# Mutating a nanobody against SH2 domain-containing protein 3C

The target is SH2 domain-containing protein 3C from Percomorphaceae.

Target sequence: MTFKFSKDKFWLEPPSENLKKQLDDELRLSGTNLKSHAWYHGPVPWEVAESLVVNHGEFLIRDSRSNHGDFVLTCHWQQKTLHFLIRRTVLQSSETYTRVQYSLEEEAFDSLPALVHFYVGSKAALTQWSGAQIHRPINRTLPLSYLDTAFGTIIGTPSSHGDSLCGQLRMCHRSPASIHKGADLNRDQDETPQAAAGESFLSTPYNIYNLDF

Starting nanobody, numbered sequentially along the chain: QVQLQQSGGGLVQAGGSLRLSCAASGRGWSIDKTGWFRQAPGKEREFVGGIDLRDNSTTYADSVRGRFTISRDDAKATVYLQMNSLKPEDTAVYYCATIATYSDDTDKWQRNIWGQGTQVTVSS

All structures and binding outcomes here are computed predictions, not experimental measurements.

## Trial 1: Asp107Lys + Asn112Gln

One would expect Asp107Lys + Asn112Gln to bind far more weakly than the starting design, our first incumbent. In CDR3, Asp107 forms a salt bridge with target Arg62 and hydrogen bonds to the target's Ser64–Arg65–Ser66 loop, while Asn112 hydrogen-bonds to target Glu105. The variant cannot be placed reliably on the target. A lysine facing an arginine is the obvious suspect, although the two mutations cannot be separated.

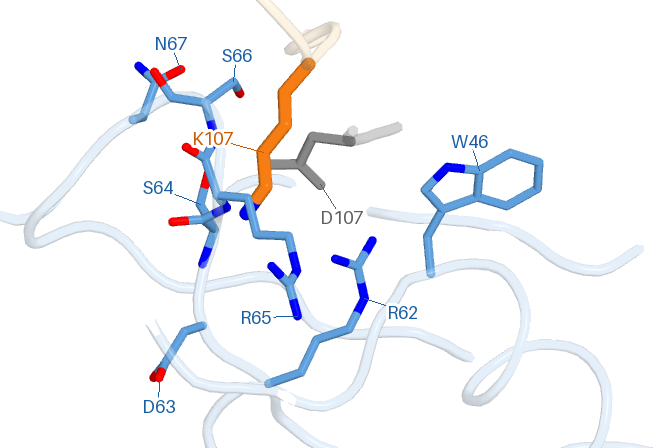
Asp107Lys is laid onto the incumbent's pose, with the old side chain gray, the new one orange, and target residues, including Arg62, Ser64 and Ser66, blue. These views use one predicted model apiece and draw its polar contacts as dashes; the description keeps to bonds found in a majority of the models.

## Trial 2: Gly35Leu + Trp109Phe

Gly35Leu + Trp109Phe is a probable impairment, and a large one. The CDR3 residue Trp109 lies against target Asn67, Val72, His83 and Leu85 and hydrogen-bonds to target Ser66. Gly35, in CDR1, only grazes target Trp129. No convincing complex emerges for the variant. Phenylalanine offers a smaller ring without the indole NH, and leucine may crowd the space at 35, so either could be responsible.

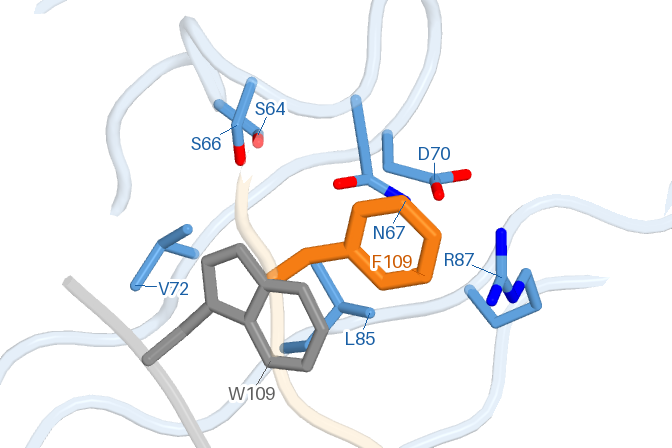
Trp109Phe is overlaid on the incumbent's pose beside target Ser66, Asn67, Val72 and Leu85.

## Trial 3: Asp104Phe

The computed verdict on Asp104Phe is strongly detrimental. Asp104, in CDR3, makes only a backbone hydrogen bond to target Trp46, which phenylalanine could in principle keep, yet the variant has no dependable pose. The contacts do not explain this; perhaps the aspartate helps shape the binder's loop.

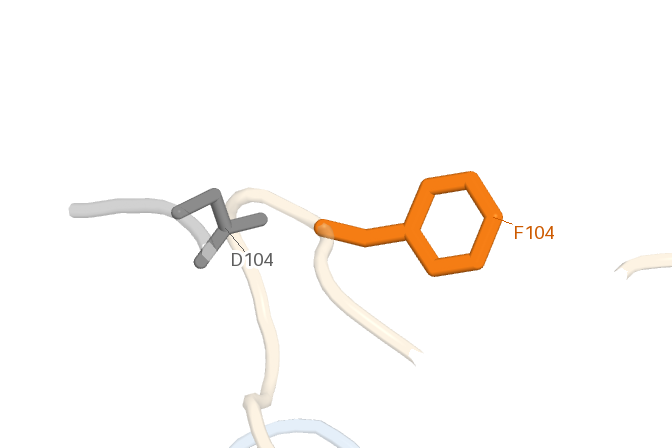
Asp104Phe is laid onto the incumbent's pose, with no target residue near enough to draw.

## Trial 4: Ile99Trp + Thr106Gln

For predicted binding, Ile99Trp + Thr106Gln is detrimental. Both sites are in CDR3. Ile99 rests on target Trp129, and tryptophan reaches target Phe84 and Thr127 as well. Residue 106 just brushes target Trp46 and Arg65 in either form.

The binder shifts, however. Its Gln110 gains a hydrogen bond to the backbone of target His83 but leaves target Phe84, its Asp104 loses the bond to target Trp46, and its Lys108 loses a salt bridge to target Glu50. The larger ring may be buying local packing at the expense of the wider fit, though it is not tested alone.

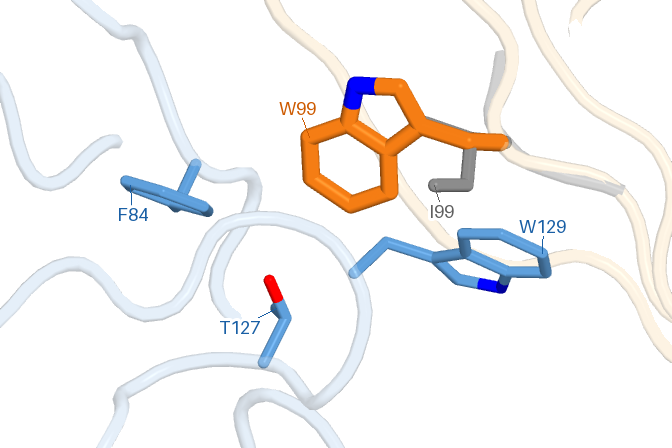
Ile99Trp is shown with target Phe84, Thr127 and Trp129, the old binder laid onto the new pose.

## Trial 5: Gly35Ser + Arg111Ala

Let's talk about Gly35Ser + Arg111Ala, which leaves predicted binding about the same and is not kept. Arg111, in CDR3, leans on target Leu85 and hydrogen-bonds to the backbone of target Ser103 and Leu104, but sits near the like charge of target Arg87. Alanine keeps only the Leu85 contact. The pose moves, Ser35 finds no lasting partner, and binder Gln110 comes off target Phe84. Relief from charge repulsion may offset the lost hydrogen bonds.

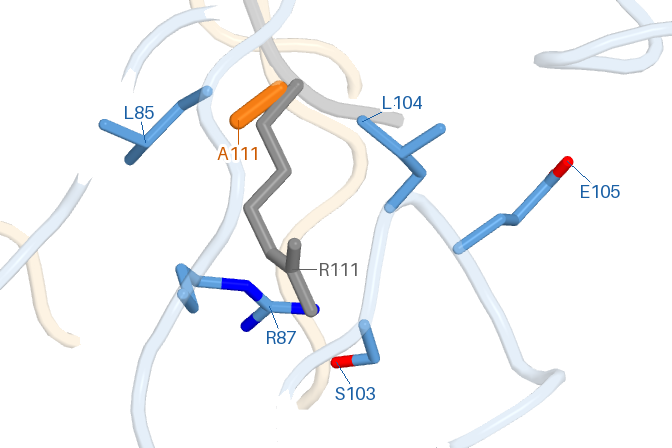
Arg111Ala is shown with target Leu85, Arg87, Ser103 and Leu104.

## Trial 6: Asp107Trp

One would expect Asp107Trp to bind far more weakly than the incumbent. The prediction cannot settle on a pose, and here a single mutation is responsible. A small carboxylate suits target Arg62 and the hydrogen-bond donors of the adjoining loop, whereas a bulky, neutral indole probably neither fits nor satisfies them.

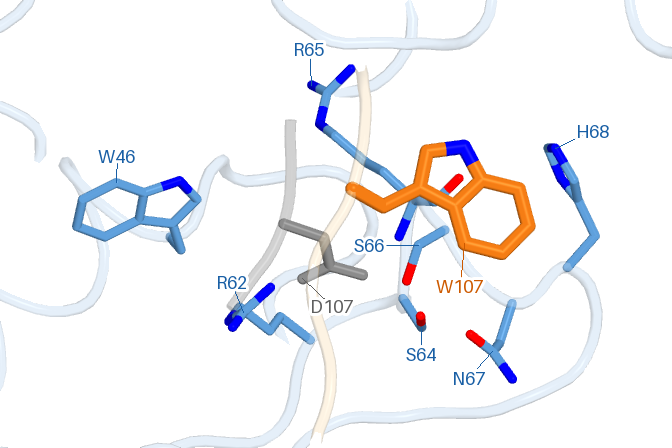
Asp107Trp is overlaid on the incumbent's pose near target Arg62, Ser64, Arg65 and Ser66.

## Trial 7: Lys33Arg

Lys33Arg is predicted to be a wash, so the incumbent stays. This CDR1 residue lies against target Trp129 before and after. Both side chains are long and cationic, and presumably serve equally well beside an aromatic ring.

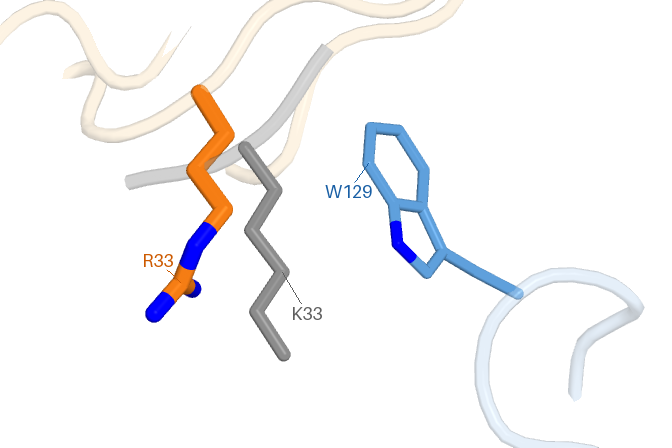
Lys33Arg is shown beside target Trp129.

## Trial 8: Asp107Glu + Arg111Gly

The computed verdict on Asp107Glu + Arg111Gly is severely detrimental. There is no trustworthy pose to inspect. Glutamate keeps the charge that pairs with target Arg62, but its extra methylene could misalign the surrounding hydrogen bonds. Glycine removes the side chain that meets target Leu85. Either could account for the loss.

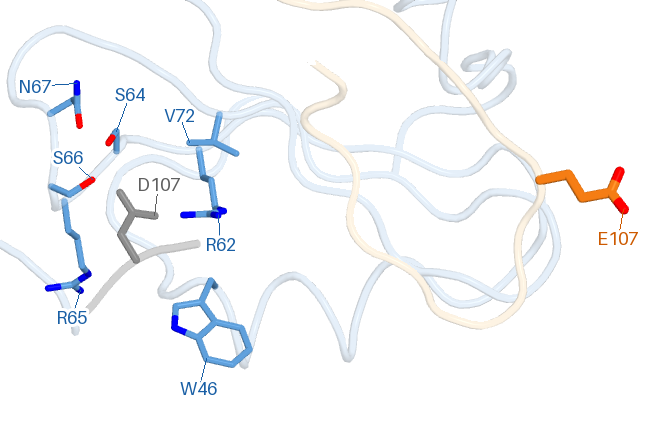
Asp107Glu is laid onto the incumbent's pose among target Arg62, Ser64, Arg65 and Ser66.

## Trial 9: Arg111Gly

For predicted binding, Arg111Gly alone is highly detrimental. Again the binder finds no well-defined placement, so glycine suffices to explain trial 8, and glutamate at 107 remains an open question.

Alanine at 111 is tolerated, at least alongside Gly35Ser, which argues against blaming the lost arginine hydrogen bonds. More likely, a beta carbon preserves contact with target Leu85 and restrains the main chain. That could matter because the neighbouring binder residue, Gln110, pairs backbone to backbone with target His83 and Leu85.

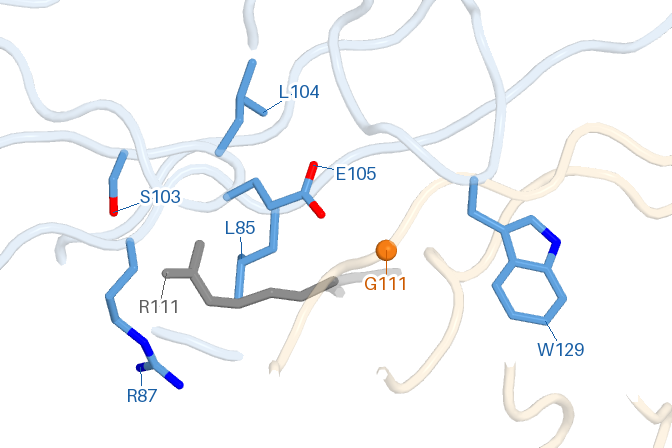
Arg111Gly is overlaid on the incumbent's pose by target Leu85, Arg87, Ser103 and Leu104.

## Trial 10: Trp29Tyr + Asp105Val

Now consider Trp29Tyr + Asp105Val, which helps predicted binding and becomes the incumbent. Residue 29, in CDR1, has no persistent target contact as either aromatic. Residue 105, in CDR3, only skims target Trp46 and Glu47 before and after. The pose shifts, but the contacts do not account for the gain, and neither mutation can take the credit alone.

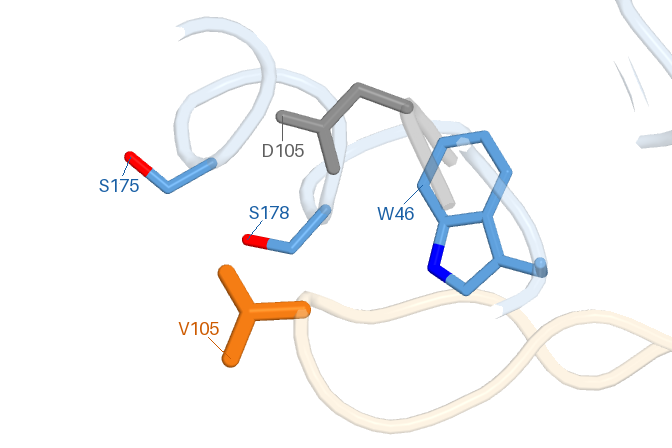
Asp105Val is shown with target Trp46, Ser175 and Ser178, the old binder laid onto the new pose.

## Trial 11: Asn112Thr

One would expect Asn112Thr to bind more tightly than the incumbent, and it is carried forward. Threonine keeps both the hydrogen bond and the packing with target Glu105, while giving up contact with target Thr127. Elsewhere, the binder's framework Arg45 gains a hydrogen bond to target Gln128. The shorter, branched side chain may let the framework settle better against that target loop.

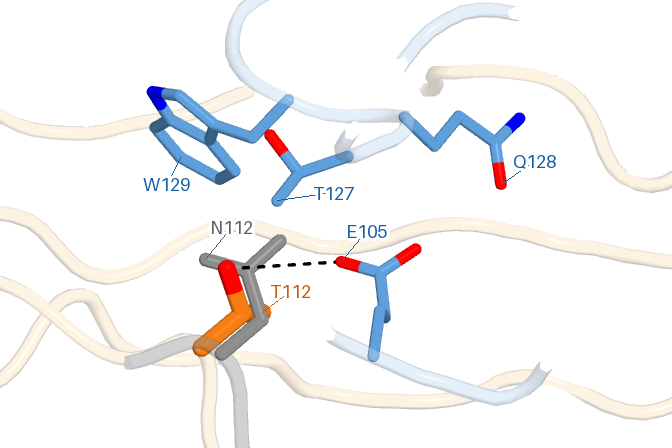
Asn112Thr is shown with target Glu105, Thr127, Gln128 and Trp129.

## Trial 12: Asp107Phe + Lys108Ser

Asp107Phe + Lys108Ser is a probable impairment of major size. The modelled complex becomes unreliable. Lys108 normally lies along target Trp46 and His83, forms a salt bridge with target Glu50, and bonds through its backbone to target Arg62. Serine lacks its reach and charge, while phenylalanine removes the carboxylate at 107. Two salt bridges are thus forfeited, though trial 6 suggests that an aromatic at 107 could be damaging enough alone.

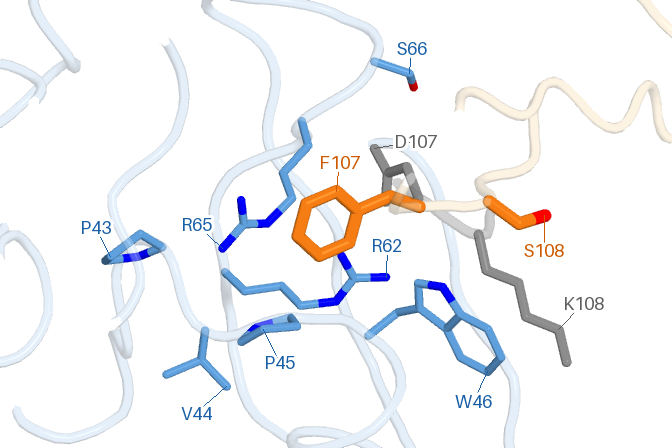
Asp107Phe + Lys108Ser is laid onto the incumbent's pose near target Trp46, Arg62, Arg65 and Ser66.

## Trial 13: Lys108Arg + Thr112Asn

The computed verdict on Lys108Arg + Thr112Asn is detrimental, so the incumbent stands. Arg108 reproduces the lysine's contacts, and Asn112 regains target Thr127. The pose shifts, and binder Arg111 picks up a hydrogen bond to target Ser103, but binder Arg45 loses its hydrogen bonds to target Gln128. This looks like trial 11 in reverse, so the reversion may explain the loss without any harm from Arg108.

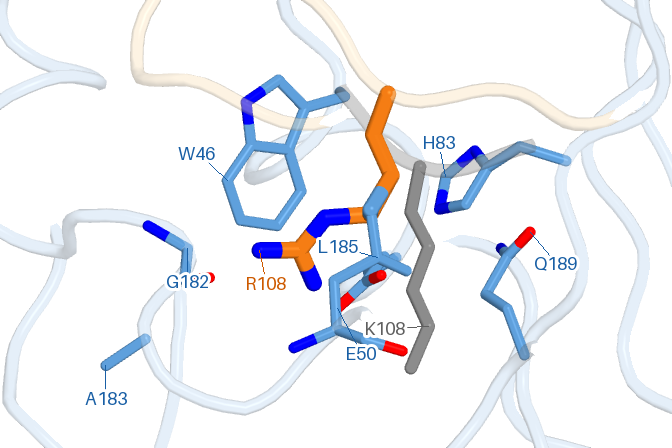
Lys108Arg is shown with target Trp46, Glu50 and His83, the old binder laid onto the new pose.

## Trial 14: Gly35Ile + Trp109Gln

For predicted binding, Gly35Ile + Trp109Gln is strongly detrimental. No credible docking remains. Glutamine can donate hydrogen bonds, but can hardly replace the broad indole surface against target Val72, His83 and Leu85. As in trial 2, however, losing Trp109 coincides with adding bulk at binder position 35, so the blame cannot be assigned.

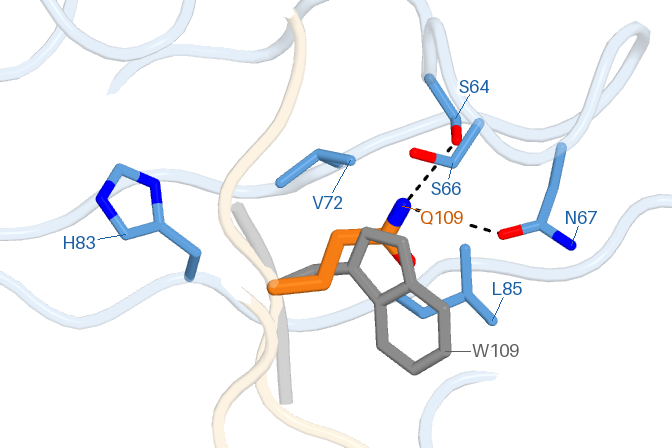
Trp109Gln is shown with target Ser66, Asn67, Val72, His83 and Leu85.

## Trial 15: Val105Asp

Let's turn to Val105Asp, which helps predicted binding and is kept. Valine makes only glancing contact with target Trp46 and Glu47, whereas the restored aspartate makes a backbone hydrogen bond to target His173. Since that bond uses the main chain, the side chain probably acts indirectly. The result hints that Trp29Tyr drives the gain in trial 10, although the preference at 105 could have changed with the arrival of Thr112.

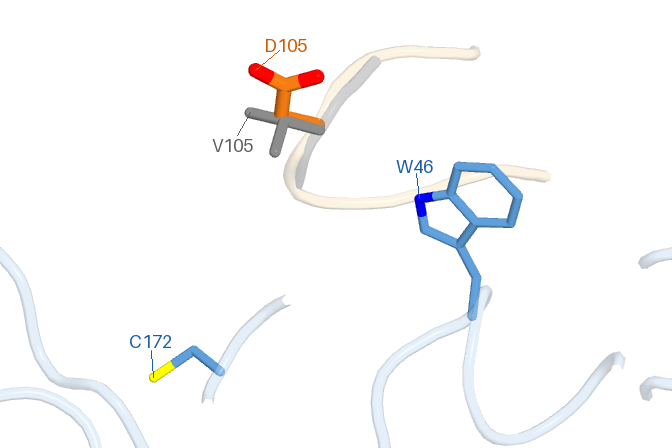
Val105Asp is shown with target Trp46 and Cys172.

## The final design and what the target favors

The best design is the starting nanobody with Trp29Tyr + Asn112Thr. It is predicted to bind far better than the start, with a confidently modelled interface.

Final sequence: QVQLQQSGGGLVQAGGSLRLSCAASGRGYSIDKTGWFRQAPGKEREFVGGIDLRDNSTTYADSVRGRFTISRDDAKATVYLQMNSLKPEDTAVYYCATIATYSDDTDKWQRTIWGQGTQVTVSS

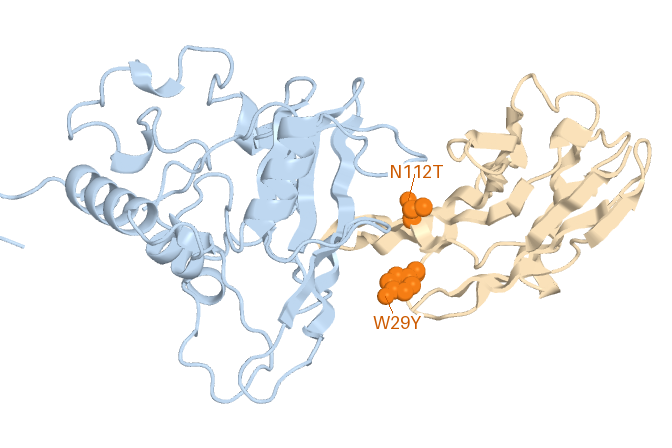
The whole final complex is shown with the target pale blue, the binder pale orange, and the side chains of Trp29Tyr + Asn112Thr as orange spheres.

The predictions favor an interface carried by binder residues 107 to 112. Position 107 wants aspartate for target Arg62 and the adjoining loop. A long cation at 108 suits target Trp46 and Glu50, and tryptophan at 109 combines broad packing with a hydrogen bond, though neither position is varied alone. The backbone at 110 pairs with a target strand, and 111 appears to need at least a beta carbon. At 112, threonine is preferred to asparagine against target Glu105.

Around this core, binder Lys33, Phe37, Phe47, Ala97 and Ile99 surround target Trp129, with arginine equally acceptable at 33. Framework Arg45 and Trp114 engage target Glu106 and Gln128. The best combination also has Tyr29, whose role is unexplained, and Asp105.

The predictions argue against aromatics in place of Asp104 or Asp107, and against glycine at 111. Less firmly, because the evidence comes from paired mutations, they also disfavor replacing Trp109 and adding large side chains at 35 or 99.